Target, a ZP domain-containing protein from Filarioidea: MKSKNDQYISLVNNEVRVQIDSLTVYGGHNLSNPADNCTFTLHRTNCNKPPIEENETIAWNTRICFQWHCNIYEHAIRVENCWVGSKYHPVYLITADGCSSETTMISTPRYDSKMQKALSLGWLSVRQVGFTYLRLKCHIQICHVCDDECTLLTPPMNCTDYSNSYNHYRQIAYIS

Starting minibinder: MREELERFLATLSVPELERLLEIVEREFARLKAGGDPDLERVNAILNQVIEALFFAKEEEEERRAR

Folding the sequences together gives this model.
């Protein structure tokens, strides 16, 4: 019977665990620990499925639904500054303006009418040979809905992508 | 096409969207297994149905909470 380490090696060939780091949440009016009212979860296929749990492995190139939710009265959110991989070798997914910079992995978030829930769709396709974990970190900016600045920040403007990673590959191949 | 499909999906109820999701998921799986060139188009439709169902359920829950 092979050792525990041999079993881990077999899992790394086609599967990876994703560790979601604590959200960094900033902004708003006189809020104490706003991150306590926010969640960031991953779901297989669509966001109505149960969240992927901490110790669960995910098959390479699995369709993922990314969900952010801050239940903070009269505050809207913008998902920004997301990266995946490791602290030393990050792949940035969503920029400071809230738009996706890696459309092959994640769509620009779409928001509910109250701007308190966000959904992105994509594929977890970052592969780092020899690692059993990918770290995923996002920031959330919040703002009070009565602030004029909030209407400018939420939702993000001028994001160019409407498609998932599959359409992105087709567009690149056609141009090349 | 995204805007037109999005408007159509917004007219559907949660049960209708759930049924549509099942249909499109089956079509995606069939095309993926065969390597069909339509896979990318069906994937885009699938993503839009997933988005529409998610937000339709949020609206339904808000109505019940009132």
């Amino acid at each position: 019977m092979k050792s525990k380490n041999d079993q881990y090696i077999s899992l790394v060939n086609n599967e990876v665990r994703v560790q979601i780091d604590s959200l960094t949440v900033y902004g708003g009016h006189n809020l104490s620990n706003p991150a306590d009212n926010c969640t960031f979860t991953l779901h297989r296929t669509n966001c109505n499925k149960p969240p992927i749990e901490e110790n669960e492995t995910i098959a390479w190139n699995t369709r993922i639904c990314f969900q952010w939710h801050c239940n903070i009265y009269e505050h809207a959110i913008r998902v920004e500054n997301c990266w995946v991989g490791s602290k030393y070798h990050p792949v940035y997914l969503i920029t400071a303006d809230g738009c996706s910079s890696e459309t092959t992995m994640i769509s620009t978030p779409r928001y509910d009418s109250k701007m308190q829930k966000a959904l992105s769709l994509g594929w977890l396709s970052v592969r780092q040979v020899g690692f059993t974990y990918l770290r995923l970190k996002c920031h959330i900016q919040i703002c009070h809905v009565c602030d004029d600045e909030c209407t400018l920040l939420t939702p993000p403007m001028n994001c160019t992508d409407y498609s998932n990673s599959y359409n992105h590959y087709r567009q690149i191949a056609y141009i090349s | 096409m995204r805007e037109e499909l999005e408007r159509f999906l917004a007219t559907l109820s949660v049960p209708e969207l759930e049924r549509l999701l099942e249909i499109v998921e089956r079509e995606f799986a069939r095309l993926k297994a065969g390597g069909d060139p339509d896979l990318e188009r069906v994937n885009a439709i699938l993503n839009q149905v997933i988005e529409a169902l998610f937000f339709a359920k949020e609206e339904e829950e808000e109505r019940r909470a009132r």

All structures and outcomes here are computed rather than measured, and real binding may differ.

## Step 1: Positions 43, 55, 57

Which way does predicted affinity move with N43K, F55H and K57H?

Result: Sharply downward, with no reliable binding arrangement. All three sit on binder helix 3. In the baseline, the best design so far, N43 hydrogen-bonds to target R63, F55 rests on target R110, Y111 and D112, and K57 touches target N48. Lysine may repel R63, while histidine offers less nonpolar surface than phenylalanine.

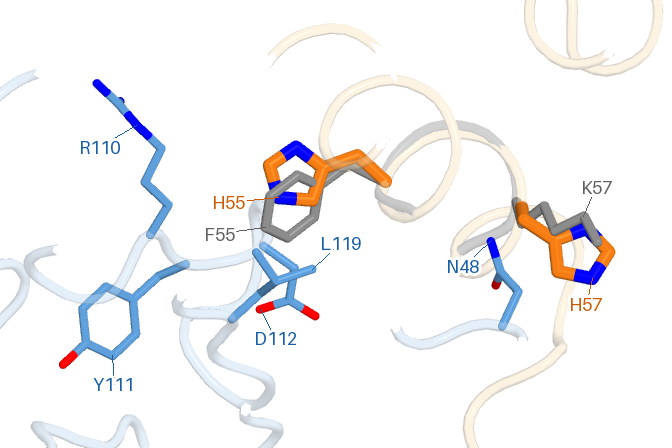
F55H and K57H overlaid on the baseline pose near target N48, R110 and Y111, with old side chains gray, new ones orange and target residues blue. The close-ups each come from a single predicted structure, whose polar contacts are dashed; the text counts only contacts that most of the models share.

## Step 2: Positions 25, 46, 50

Consider E25Q, L46P and I50V. Do they raise, lower or preserve predicted binding?

Result: They lower it greatly, leaving placement uncertain. E25 on helix 2 only grazes target N46. On helix 3, L46 lies against target R63, and I50 against target N46 and L121. Proline lacks a backbone NH and may disrupt this helix, though its effect is not isolated.

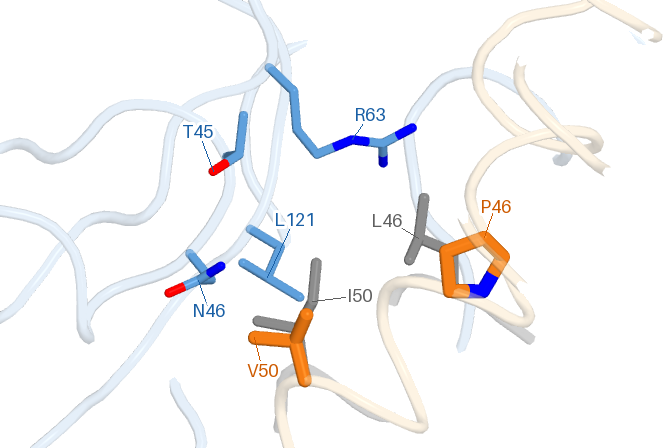
L46P and I50V overlaid near target N46, R63 and L121.

## Step 3: Positions 39, 55, 57

Would L39H, F55D and K57V tighten or loosen the modelled grip?

Result: Loosen it severely; no dependable pose emerges. L39 on helix 3 has no lasting target contact. Aspartate replaces the F55 ring with a negative charge near target D112, and valine may be too short to reach target N48. Either could contribute.

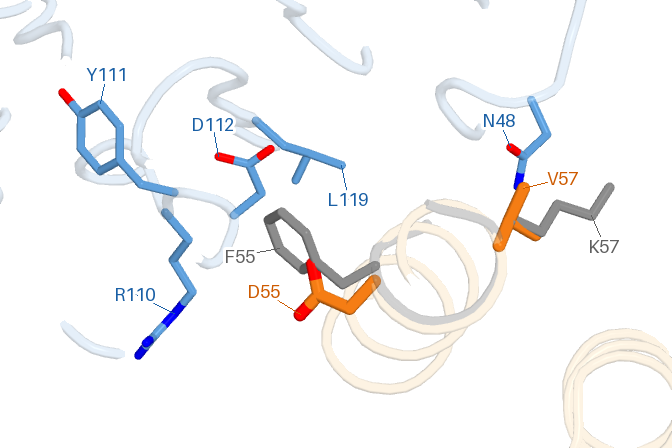
F55D and K57V overlaid near target N48, R110 and D112.

## Step 4: Positions 46, 54

How do L46V and F54K change predicted binding?

Result: They erode it heavily, and the model cannot place the binder confidently. F54 on helix 3 nestles among target C47, Q67, K117 and L119. Lysine removes that ring and brings like charge toward K117, while valine at 46 probably covers less of target R63.

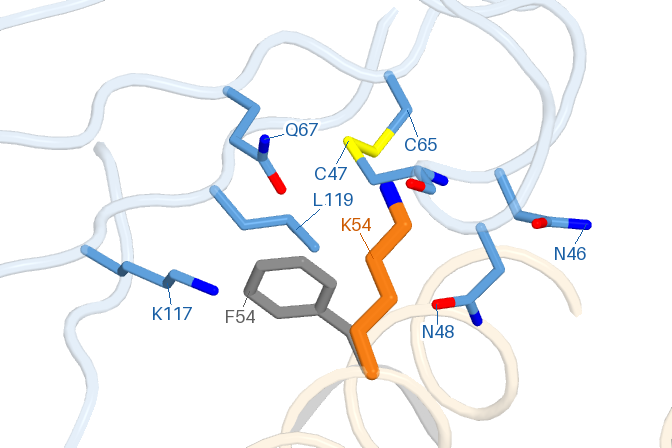
F54K overlaid near target C47, Q67, K117 and L119.

## Step 5: Positions 28, 43, 57

Suppose F28Y, N43D and K57Q enter the binder. What happens to predicted binding?

Result: Probably little change, so the baseline stays. D43 turns the hydrogen bond with target R63 into a salt bridge and touches target W123, while Q57 hydrogen-bonds to target N48. On helix 2, however, Y28 only brushes W123, which F28 rested against. The gains and losses may cancel.

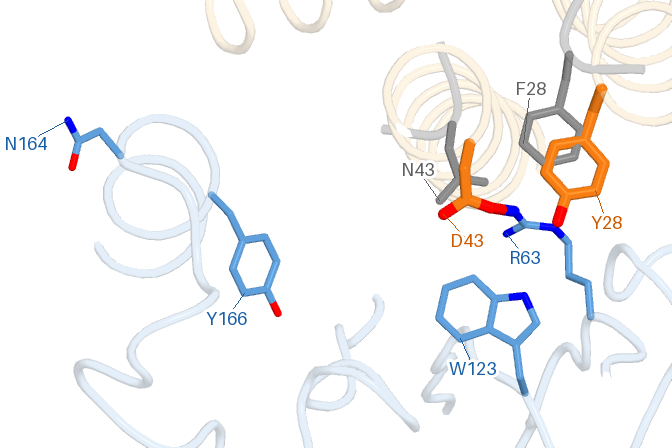
N43D and F28Y beside target R63 and W123.

## Step 6: Positions 32, 58

Is the K32Q, E58D variant a predicted gain, loss or neutral change?

Result: A gain, and it becomes the baseline. K32 on helix 2 has no persistent partner, whereas Q32 lies against target Y169 and hydrogen-bonds to it. The shorter D58 on helix 3 keeps the salt bridge to target K117 but approaches the like-charged target D112. The glutamine contact is a plausible source of the benefit.

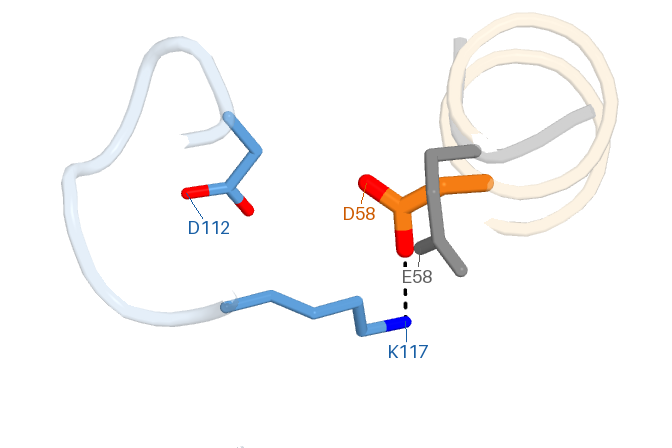
E58D beside target D112 and K117.

## Step 7: Positions 46, 48, 57

Which way does predicted affinity move with L46F, Q48T and K57R?

Result: Strongly upward, and all three edits are kept. The broader F46 reaches target T45 as well as R63, and R57 hydrogen-bonds to target N48, which lysine merely touched. Position 48, also on helix 3, stays off the interface.

The binder also shifts. Its E6 now hydrogen-bonds to target S163 and S165, its L21 meets target N46, and its F54 leaves target C47 and Q67. The benefit may come from this whole new fit.

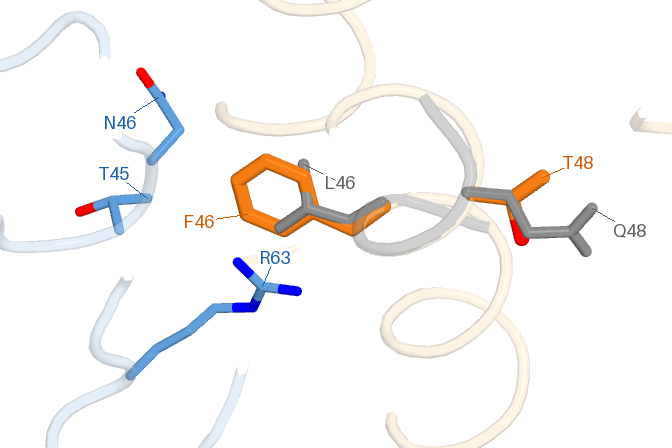
L46F and Q48T near target T45, N46 and R63, with the old binder superimposed on the new pose.

## Step 8: Positions 6, 21, 51

Consider E6V, L21Y and E51A. Do they raise, lower or preserve predicted binding?

Result: They lower it drastically, with no trustworthy pose. Valine cannot make the hydrogen bonds from E6, on helix 1, to the target serines. Alanine removes the salt bridge from E51, on helix 3, to target R110. On helix 2, tyrosine may crowd target N46.

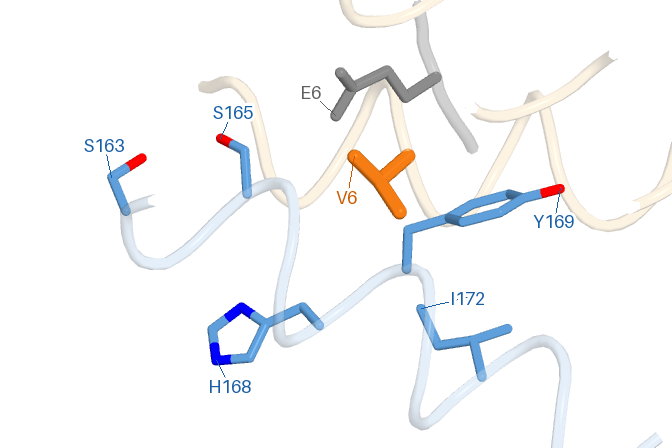
E6V near target S163 and S165.

## Step 9: Positions 21, 46, 62

Would L21N, F46Q and E62D tighten or loosen the modelled grip?

Result: Loosen it considerably. N21 scarcely reaches target N46, and Q46 leaves target R63 and only skims T45, suggesting that both spots favor nonpolar bulk. Near the end of helix 3, D62 loses glutamate's hydrogen bond to target S113 and sits near the like-charged target D112.

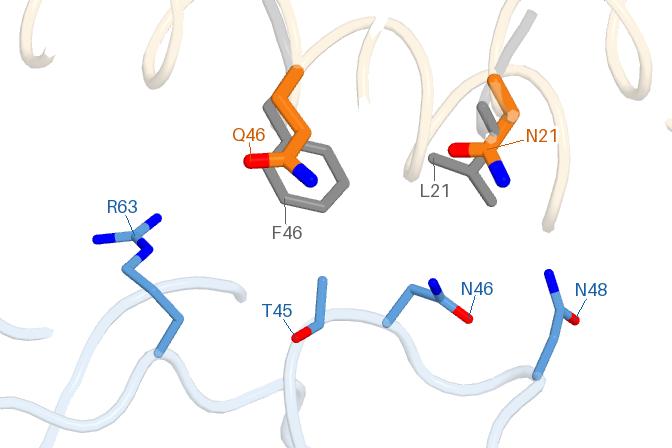
F46Q and L21N near target T45, N46 and R63.

## Step 10: Positions 3, 25, 54

How do E3T, E25F and F54L change predicted binding?

Result: They erode it badly, leaving the pose unresolved. In the baseline, E3 on helix 1 touches target N164, and E25 makes a hydrogen bond to target N46 and a salt bridge to target K49. Phenylalanine can form neither bond. Leucine may underfill the F54 site, now lined by target Y111, D112 and K117 through L119.

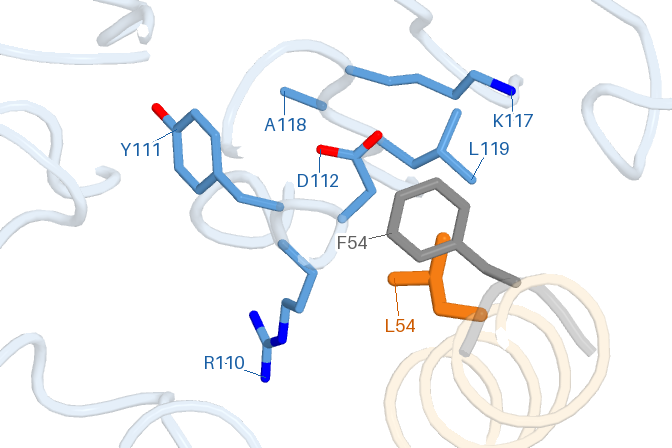
F54L among target Y111, D112, K117, A118 and L119.

## Step 11: Positions 20, 50, 62

Suppose L20I, I50Q and E62R are introduced. What happens to predicted binding?

Result: It improves, giving a new baseline. R62 retains the hydrogen bond to target S113 and adds packing against S113 and Y174; its positive charge may also suit nearby target D112. Q50 stays against target N46 and L121 but gives up L119. Position 20 on helix 2 has no regular target contact either way. Arginine's added reach may explain the gain.

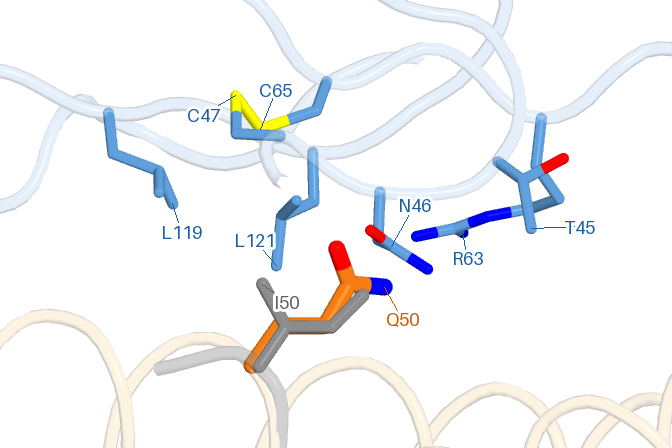
I50Q beside target N46, L119 and L121.

## Step 12: Positions 56, 59

Is the A56L, E59D variant a predicted gain, loss or neutral change?

Result: A loss. On helix 3, E59 forms a salt bridge with target R170 and A56 lightly touches that residue. Neither replacement holds a target contact, and binder F54 slips off target R110 and A118. Aspartate keeps the charge but is probably too short.

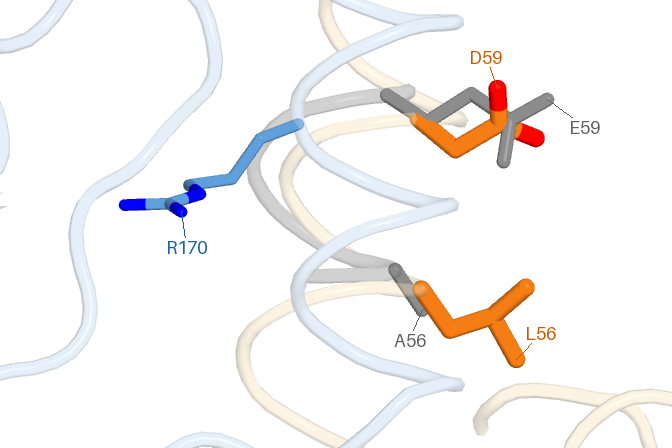
E59D and A56L near target R170.

## Step 13: Positions 6, 10, 53

Which way does predicted affinity move with E6D, A10F and L53K?

Result: Steeply downward. On helix 1, the shorter D6 loses the hydrogen bond to target S163. Yet F10 settles against target S165 and Y169, where alanine only grazed R170, and K53 on helix 3 turns a faint touch with target N48 into a hydrogen bond. These contacts do not explain so large a drop.

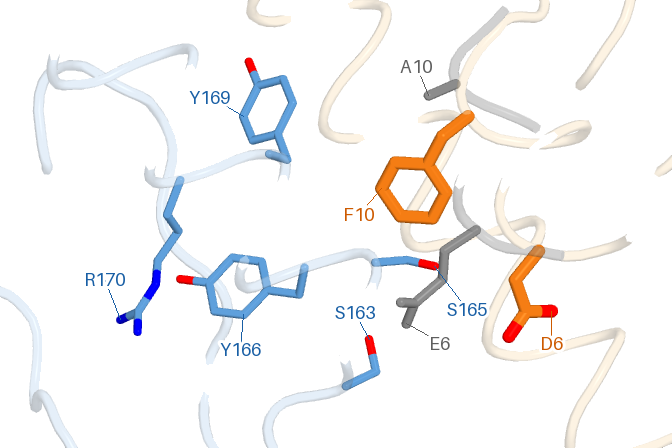
A10F and E6D near target S163, S165 and Y169.

## Step 14: Positions 32, 54, 55

Consider Q32E, F54W and F55L. Do they raise, lower or preserve predicted binding?

Result: They lower it markedly, and no convincing pose remains. Q32 now hydrogen-bonds to the backbone of target N61, and glutamate cannot donate such a bond. Tryptophan may overfill the F54 site, while leucine lacks the flat face that F55 presents to target R110, Y166 and R170.

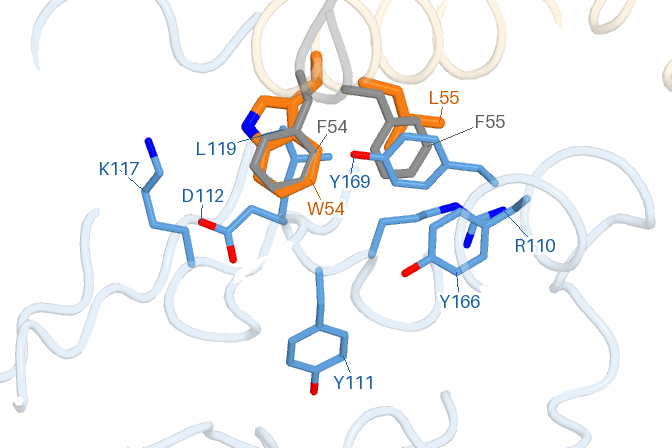
F54W and F55L near target R110, Y111, K117 and Y166.

## Step 15: Positions 26, 41

Would R26A and R41L tighten or loosen the modelled grip?

Result: Neither, likely, so the baseline stands. Position 26 on helix 2 and position 41 on helix 3 make no sustained target contact before or after, which probably explains the tolerance.

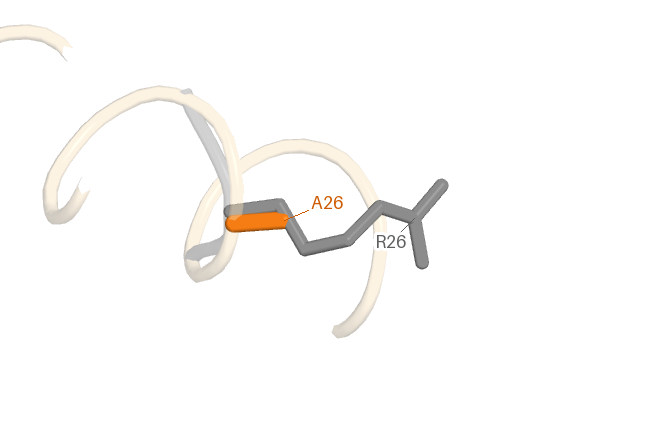
R26A, with no target residue close enough to draw.

## What the target favors

The best design comes from step 11 and carries L20I, K32Q, L46F, Q48T, I50Q, K57R, E58D and E62R. It is predicted to bind far better than the starting design, with a confidently modelled interface.

Its sequence: MREELERFLATLSVPELERILEIVEREFARLQAGGDPDLERVNAIFNTVQEALFFARDEEERRRAR

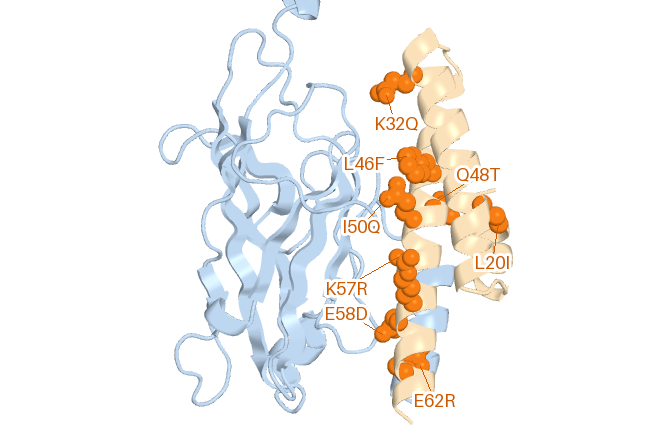
The final complex, with the target pale blue, the binder pale orange and changed side chains as orange spheres.

Because edits came in groups, individual preferences are inferences. The predictions favor an interface carried by helix 3, with phenylalanine at 46 against target T45, at 54 against target Y111 and K117 through L119, and at 55 against target R110, Y166 and R170. Binder L21 adds nonpolar packing on target N46.

Around these, they favor long acidic side chains: binder E25, E51, E59 and E61 pair with target K49, R110, R170 and K117, respectively. Hydrogen bonds join binder E6 to target S163, Q32 to the target N61 backbone, N43 and N47 to target R63, R57 to target N48, and D58 and R62 to target S113. Position 50 accepts glutamine.

The predictions argue against replacing the phenylalanines, shortening E6 or E59, removing the acids at 25 or 51, putting proline in helix 3, or pointing positive charge at target R63.